What a nanobody needs at the surface of a Macro domain

The target is a Macro domain-containing protein from unclassified Lachnospiraceae.

Target sequence: MVFTEVQEDLFQLPEDYYLAQCISSDFAFTSNTSQAFDKKYGTRSELKRRSMAGMSTAGTYPTVIQTDREPGDGQVFNLVTKEHYYGTTSYETLQQCLALMKERVINQRIEKLAMPQIGCDQDQLEWLKVSTLILKTFADVKNLEIMVCLP

Starting nanobody, numbered sequentially rather than by an antibody scheme: QVQLQESGGGLVQAGGSLRLSCAASGHIEDILLVGWFRQAPGKEREFVGAILWITGSTSYADSVKDRFTISRDNAKNTVYLEMNNLKPEDTAVYYCAAWTFSSDDDFYDEDDAYWGQGTQVTVSS

Predicted complex (target, then binder):
């Protein structure tokens, strides 16, 4: 696994990148990051449309939901780390979401994953600790590039 | 296994500067995180700051954030603590510690770290 931090626009990355973000299961999309995903890819609308399949706010966290960058591609990982937008996320809950995403990355043979500094804006987690969780979780994943797009 | 050796401690006047070194040896490829800690007489050991070995990302305790800087030299496998504008309350034994990829998820768990022996810093008024 290769891990880099870069000054790049997450939303301008090539189409072969899978993207990741953190959200709440109420799909409120109140953070700057989640609003940008919705503006670019319609992420909130897609999640609301799918919520009738039992992916609602009924305490289904930690979990991971894939939505589209382009129609049908499933290239956005939405890490559901809390129930309500005003709630808190713990490092343990984030680690559980990362482990679930890792299973998807392996099973789908994903080679390029990009994200912002997840957990550090609205949830106020420390980036040093979050990046350590990411590194440990994905350390044994072969042929994976992880790119962190810095603000 | 990882071995750590601190150096650079000594006596300095208040307002002065000092650079500590933490030289790593052994299985350094396993190092994930290096932290600096300090312990004044009769007090608990406290966190000073840390650096992620691979990325160089740093974090600092609020009490030292504007005065202390952590860096690394990959060629020498050494982490530095640059201490500026030193105050008498910075007087302590300074320790470096390393966590590896095999450590528990609890950061700063003393039982999971490899520790150096410490180096004394004394700041006179």
């Amino acid at each position: 696994m290769v891990f880099t931090e870069v000054q790049e626009d997450l939303f301008q990355l090539p189409e072969d990148y899978y993207l990741a973000q953190c959200i709440s299961s109420d799909f409120a999309f109140t953070s700057n990051t989640s609003q940008a995903f919705d503006k670019k890819y319609g992420t909130r609308s897609e999640l609301k449309r799918r919520s009738m399949a039992g992916m609602s706010t009924a305490g289904t966290y930690p979990t991971v939901i894939q939505t589209d960058r382009e129609p049908g591609d499933g290239q956005v990982f939405n890490l559901v780390t809390k129930e309500h937008y005003y709630g808190t996320t713990s490092y343990e809950t984030l680690q559980q979401c990362l482990a679930l995403m890792k299973e998807r990355v392996i099973n789908q043979r994903i080679e390029k994953l990009a994200m912002p500094q997840i957990g550090c804006d609205q949830d106020q987690l420390e980036w040093l600790k979050v990046s350590t969780l990411i590194l440990k979780t994905f350390a044994d994943v072969k042929n994976l590039e992880i790119m962190v797009c810095l603000p | 296994q990882v071995q750590l050796q601190e150096s650079g401690g000594g006596l300095v006047q208040a307002g002065g500067s000092l650079r500590l070194s933490c030289a790593a040896s052994g299985h350094i490829e396993d190092i994930l995180l290096v932290g600096w800690f300090r312990q004044a007489p009769g007090k608990e050991r406290e966190f000073v700051g840390a650096i992620l070995w691979i990325t160089g990302s740093t974090s600092y305790a609020d009490s030292v954030k504007d005065r202390f800087t952590i860096s690394r030299d990959n060629a020498k496998n050494t982490v530095y603590l640059e201490m500026n504008n030193l105050k008498p309350e910075d007087t302590a034994v300074y320790y470096c510690a390393a966590w590896t990829f095999s450590s528990d998820d609890d950061f700063y768990d003393e039982d999971d770290a490899y520790w150096g022996q410490g180096t004394q810093v004394t700041v006179s008024s």

All structures and binding effects here are computed rather than measured, and they could be mistaken.

1. Q: Compared with the starting design, our first template, does the candidate with L32I, L52V and D105S have improved predicted binding? A: No, it declines. In the template, binder Leu32 (CDR1) lies against target Thr132, Leu135 and Lys136, and binder Leu52 (CDR2) also meets Leu135. Binder Asp105 (CDR3) hydrogen-bonds to target Gln95 and forms a salt bridge with Lys136. The mutations reshape both leucines and remove that charge, but the candidate cannot be placed reliably, so the cause stays unclear.

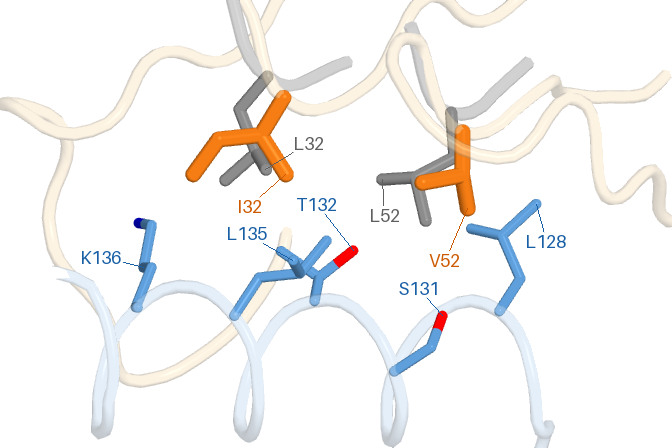
L32I and L52V near target Thr132, Leu135 and Lys136, with old side chains gray, new ones orange and target residues blue. Only one of the repeated predictions is pictured each time, with dashes for its possible hydrogen bonds; some don't hold up in repeat predictions, and the text doesn't count them.

2. Q: Are I51L, L52M and D105E predicted to damage the interface? A: Yes, binding likely suffers greatly. Binder Ile51 only grazes target Leu128, while Leu52 and Asp105 make firmer contacts. Methionine and glutamate keep their character but are longer and more flexible, which may spoil the fit. With no dependable pose, that remains a guess.

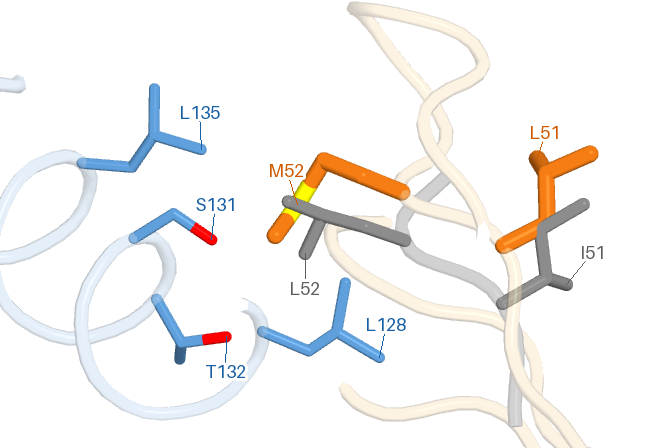
L52M and I51L beside target Leu128, Ser131, Thr132 and Leu135.

3. Q: Would F101V and F107Y strengthen the binder's modelled grip? A: No, they weaken it. In CDR3, Phe101 covers target Leu135, Lys136 and Ala139, whereas the smaller valine just brushes Lys136. Tyr107 keeps phenylalanine's contacts with target Thr132 and Leu133 but trades Lys129 for Lys136. Binder Thr55 gains a hydrogen bond to target Glu5, and Asp105 loses its bond to Gln95. Reduced coverage at 101 is a plausible cause, though neither mutation is tested alone.

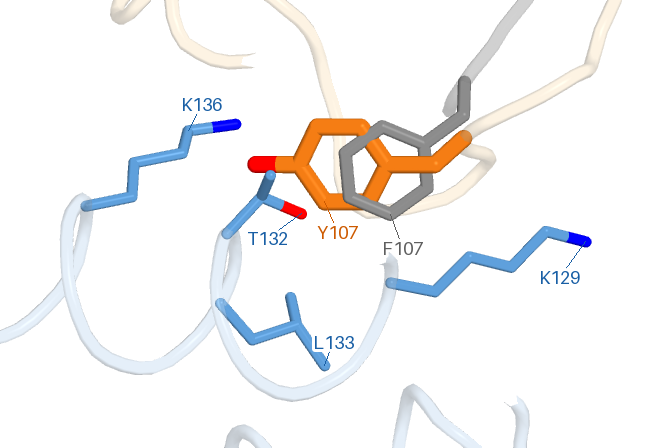
F107Y among target Lys129, Thr132, Leu133 and Lys136.

4. Q: Would the S59R candidate be expected to outcompete the template? A: No, plausibly it would lose. Ser59, in CDR2, rests against target Leu128, and with arginine there no reliable pose emerges. A long, charged side chain may suit this hydrophobic neighbor poorly, even with acidic target Glu126 nearby.

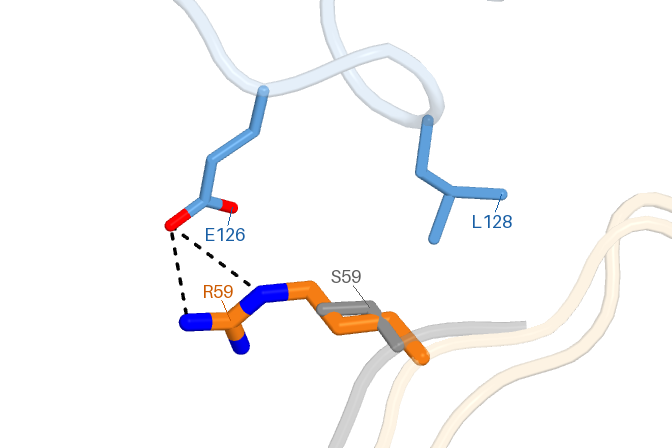
S59R next to target Glu126 and Leu128.

5. Q: Do F101Y, D105T and Y108F improve predicted binding over the template? A: Yes, and this candidate becomes the template. Tyr101 keeps an aromatic ring over target Leu135, Lys136 and Ala139, and Phe108 meets target Lys129 just as tyrosine did. Thr105 still touches Gln95 and Lys136, but without aspartate's hydrogen bond and salt bridge. The salt bridge therefore seems dispensable, although the contacts do not reveal which mutation helps.

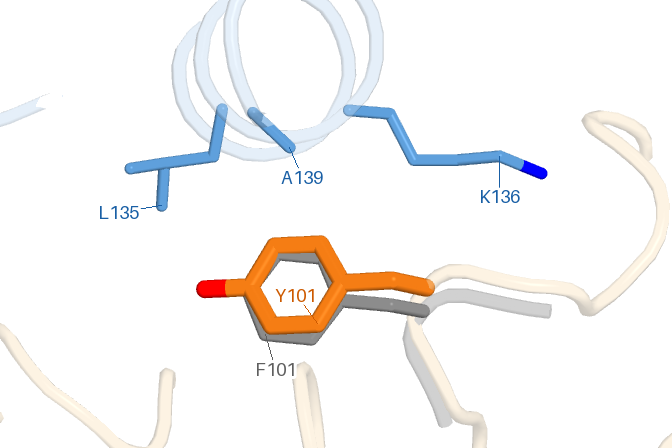
F101Y beside target Leu135, Lys136 and Ala139.

6. Q: Does S57T harm the modelled interface? A: No, it likely benefits binding and is carried forward. Ser57, in CDR2, hydrogen-bonds to target Glu5, whereas threonine gives up that bond and settles against target Leu128. Binder Phe107 also gains contact with target Tyr91. Threonine's extra methyl group may offer hydrophobic contact worth more than a polar bond that water can replace.

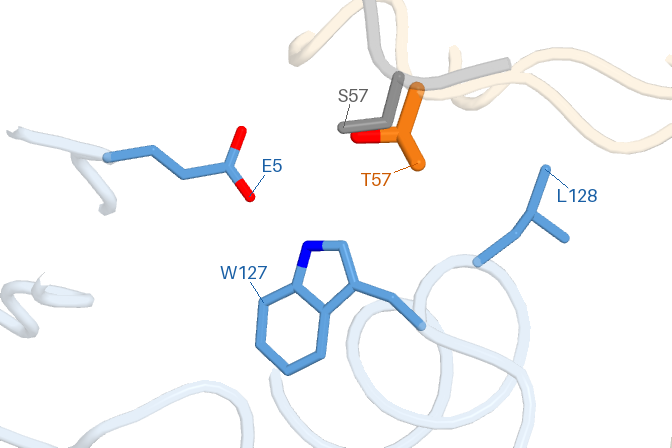
S57T with target Glu5, Trp127 and Leu128.

7. Q: Would W99Y and T100L tighten the predicted grip? A: Yes, they strengthen it, and both join the template. Neither tryptophan nor tyrosine at 99 has a lasting target contact, and Leu100 only skims target Lys136, which threonine did not steadily reach. Binder Thr57 gains target Trp127, while binder Leu33 loses Leu128 and Leu52 loses Ser131 and Thr132. These contacts do not explain the gain, which could come from a change in how CDR3 is supported.

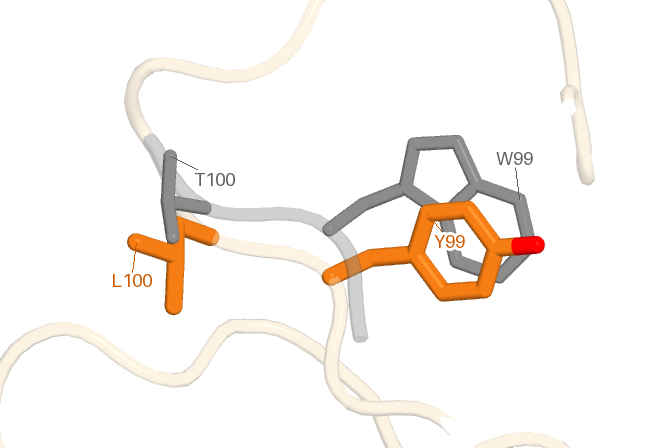
T100L and W99Y, with no target residue close enough to be drawn.

8. Q: Would a candidate with L32Y, T57V and F107A be expected to beat the template? A: No, plausibly it would lose by a wide margin. Tyrosine adds bulk where binder Leu32 meets target Leu135 and Lys136. Valine removes Thr57's hydroxyl beside target Trp127 and Leu128, and alanine removes the Phe107 ring that spans target Tyr91, Lys129, Thr132 and Leu133. Crowding at 32 and a gap at 107 are both possible, but the pose is too uncertain to tell.

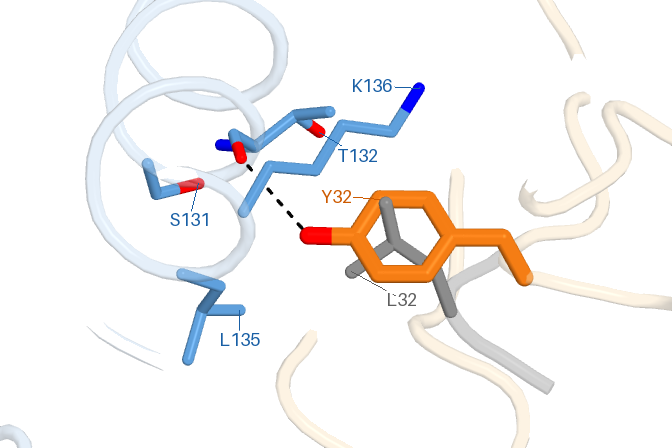
L32Y near target Ser131, Thr132, Leu135 and Lys136.

9. Q: Do L33I and S102D give better computed binding than the template? A: No, it is on a par, and neither is kept. In CDR1, Ile33 sits more firmly against target Thr132 than leucine does. Asp102, like serine, hardly reaches target Lys136, so its negative charge finds no salt bridge.

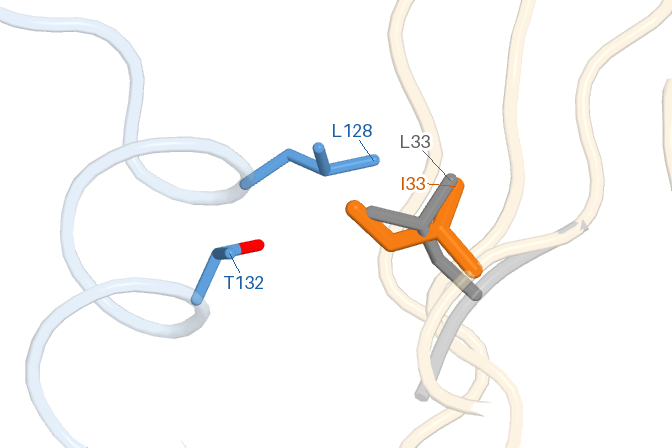
L33I beside target Leu128 and Thr132.

10. Q: Is L33I on its own predicted to damage the interface? A: No, binding likely holds, and the template stays unchanged. Isoleucine again firms up the contact with target Thr132, but binder Leu52 loses target Leu128 and Thr57 loses Trp127. These shifts may cancel out. The similar result also suggests that S102D matters little.

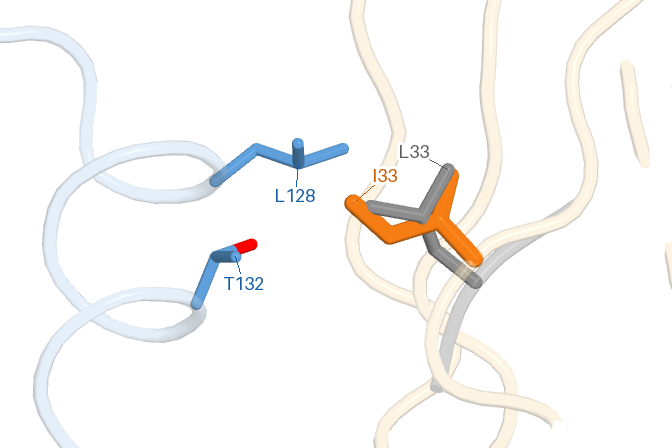
L33I, as a single mutation, with target Leu128 and Thr132.

11. Q: Would F107V strengthen the modelled hold on the target? A: No, it weakens it. Phenylalanine reaches target Tyr91, Lys129, Thr132 and Leu133, while valine merely grazes Thr132. Binder Phe108 picks up Lys129, but Ile54 loses Leu135, Thr57 loses Trp127, and Tyr101 loses a backbone hydrogen bond to Lys136. This lone mutation suggests that the ring both fills its site and steadies other contacts.

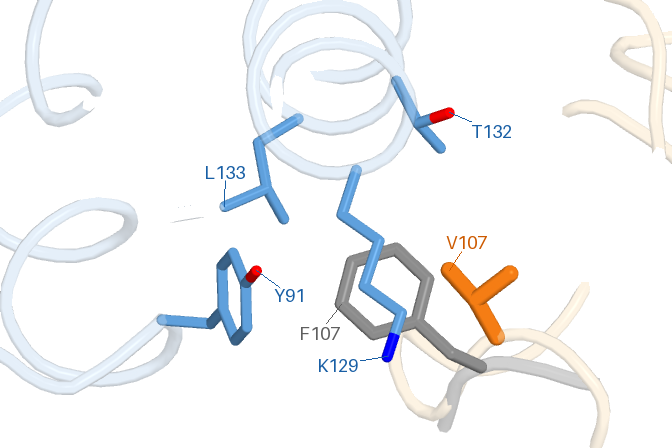
F107V among target Tyr91, Lys129, Thr132 and Leu133.

12. Q: Would the candidate with V34I and I54V be predicted to outcompete the template? A: Plausibly not; they look evenly matched, so the template stays. Binder position 34 has no stable target contact with either side chain. Shortening Ile54 in CDR2 removes its contact with target Leu135, apparently at little cost, perhaps because other binder residues also cover that leucine.

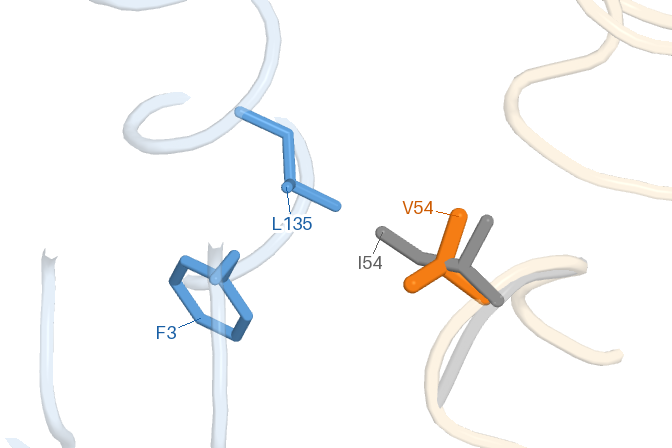
I54V near target Phe3 and Leu135.

13. Q: Do T57R, L100E and Y101Q improve on the template's predicted binding? A: No, it declines. Arg57 keeps target Trp127 and Leu128 and adds a salt bridge to Glu5. Glu100 loses leucine's faint touch on target Lys136, while Gln101 gives up tyrosine's contacts with Leu135 and Ala139 and its backbone bond to Lys136. Binder Leu33, Leu52 and Thr105 gain target Leu128, Ser131 and Glu92, respectively. Losing the ring at 101 may outweigh all these gains, echoing the candidate with F101V.

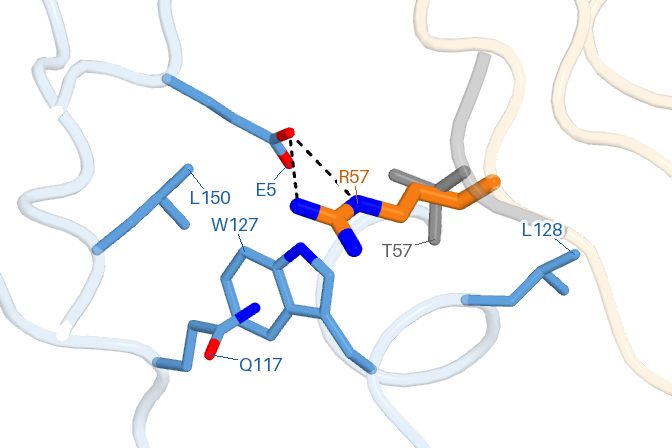
T57R with target Glu5, Trp127 and Leu128 among its neighbors.

14. Q: Are D104G and D112E expected to hurt the interface? A: No, binding likely holds, though neither is adopted. Binder position 104 only brushes target Lys136 as aspartate or glycine, and 112 makes no lasting contact either way. Binder Ser103 gains a hydrogen bond to Lys136 while Thr57 loses Trp127. The charge at 104 seems to contribute little.

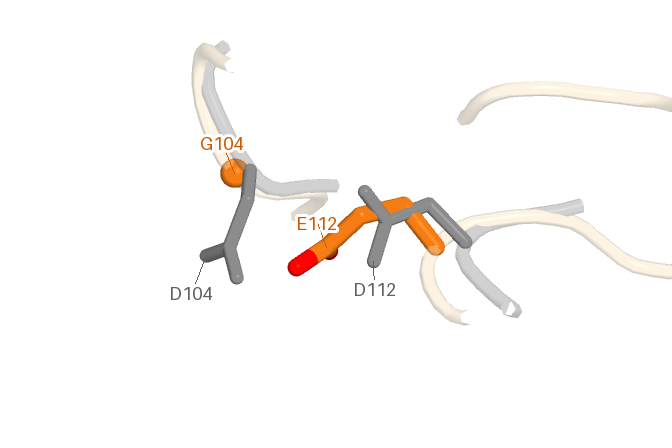
D104G and D112E, with no target residue near enough to be shown.

15. Q: Would I51V and F107L strengthen the predicted grip? A: No, they weaken it. Binder position 51 skims target Leu128 before and after. Leu107 retains target Lys129 and Thr132 but misses Tyr91 and Leu133. As with F107V, binder Thr57 loses Trp127 and Tyr101 loses its backbone bond to Lys136. Position 107 is the likelier cause, suggesting that hydrophobicity without the ring's reach is insufficient.

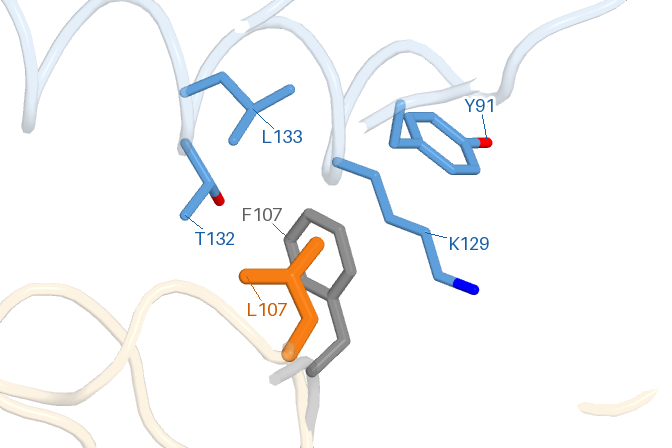
F107L beside target Tyr91, Lys129, Thr132 and Leu133.

16. Q: Would the candidate with W53R and S59L be expected to outcompete the template? A: Yes, plausibly it would, and it becomes the template. Binder position 53 has no steady target contact as tryptophan or arginine. Leu59 gives up serine's hydrogen bond to target Glu126, stays against Glu126 and Leu128, and extends to Lys129. An uncharged side chain covering Leu128 and nearby carbon chains may succeed where arginine did not, although W53R could also contribute.

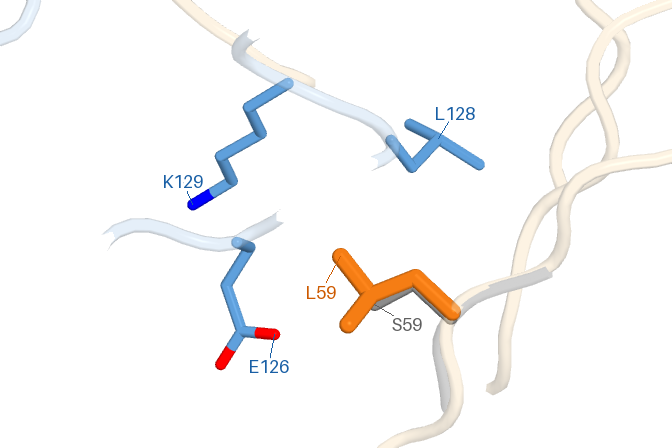
S59L with target Glu126, Leu128 and Lys129.

17. Q: Do T58Y and L59A improve computed binding relative to the template? A: No, it declines sharply. Binder position 58 just grazes target Leu128 with either side chain. Ala59 keeps Leu128 but loses Glu126 and Lys129, and a new hydrogen bond from binder Thr57 to target Glu5 does not compensate. This fits a need for leucine's reach at 59, though the bulk of Tyr58 may share the blame.

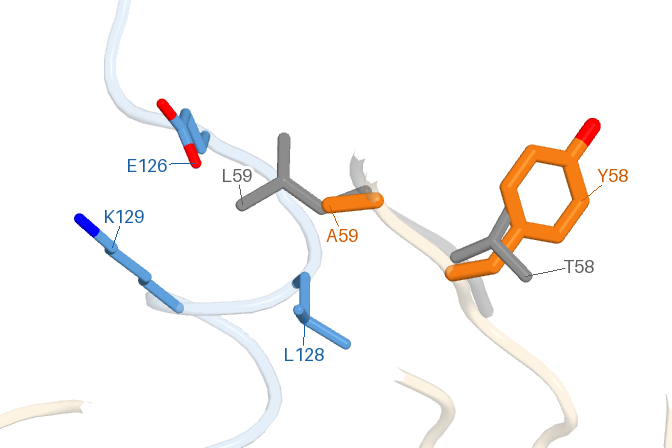
L59A and T58Y near target Glu126, Leu128 and Lys129.

The best design overall is candidate 16, which carries W53R, S57T, S59L, W99Y, T100L, F101Y, D105T and Y108F. It has a confidently modelled interface and is predicted to bind far better than the starting nanobody.

Final sequence: QVQLQESGGGLVQAGGSLRLSCAASGHIEDILLVGWFRQAPGKEREFVGAILRITGTTLYADSVKDRFTISRDNAKNTVYLEMNNLKPEDTAVYYCAAYLYSSDTDFFDEDDAYWGQGTQVTVSS

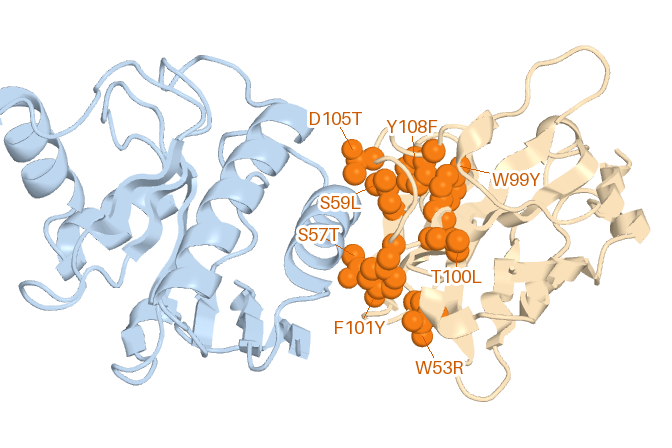
The whole final complex, with the target pale blue, the binder pale orange and side chains that differ from the start as orange spheres.

The predictions favor broad, mostly uncharged coverage of the target's helical surface from Trp127 to Ala139, together with Tyr91 and Gln95. In the binder's CDR3, they favor phenylalanine at 107, spanning target Tyr91, Lys129, Thr132 and Leu133, and an aromatic ring at 101, over Leu135 and Ala139. Backbone hydrogen bonds from binder 101 and 103 hold target Lys136, Thr105 hydrogen-bonds to Gln95 in the final model, and Phe108 meets Lys129.

In CDR2, they favor threonine at 57 against target Trp127 and Leu128, and leucine at 59 across Glu126, Leu128 and Lys129, with Thr55 touching Phe3. Binder Leu32 and Leu52 both meet target Leu135 and seem worth keeping, though neither is changed alone. Tyr99 and Leu100 are favored as a pair despite little direct contact.

The predictions disfavor smaller, nonaromatic side chains at binder 101 and 107, and arginine or probably alanine at 59. They also caution against giving up close packing for a salt bridge or hydrogen bond, since candidates that gain such bonds to target Glu5 while losing coverage elsewhere fare worse.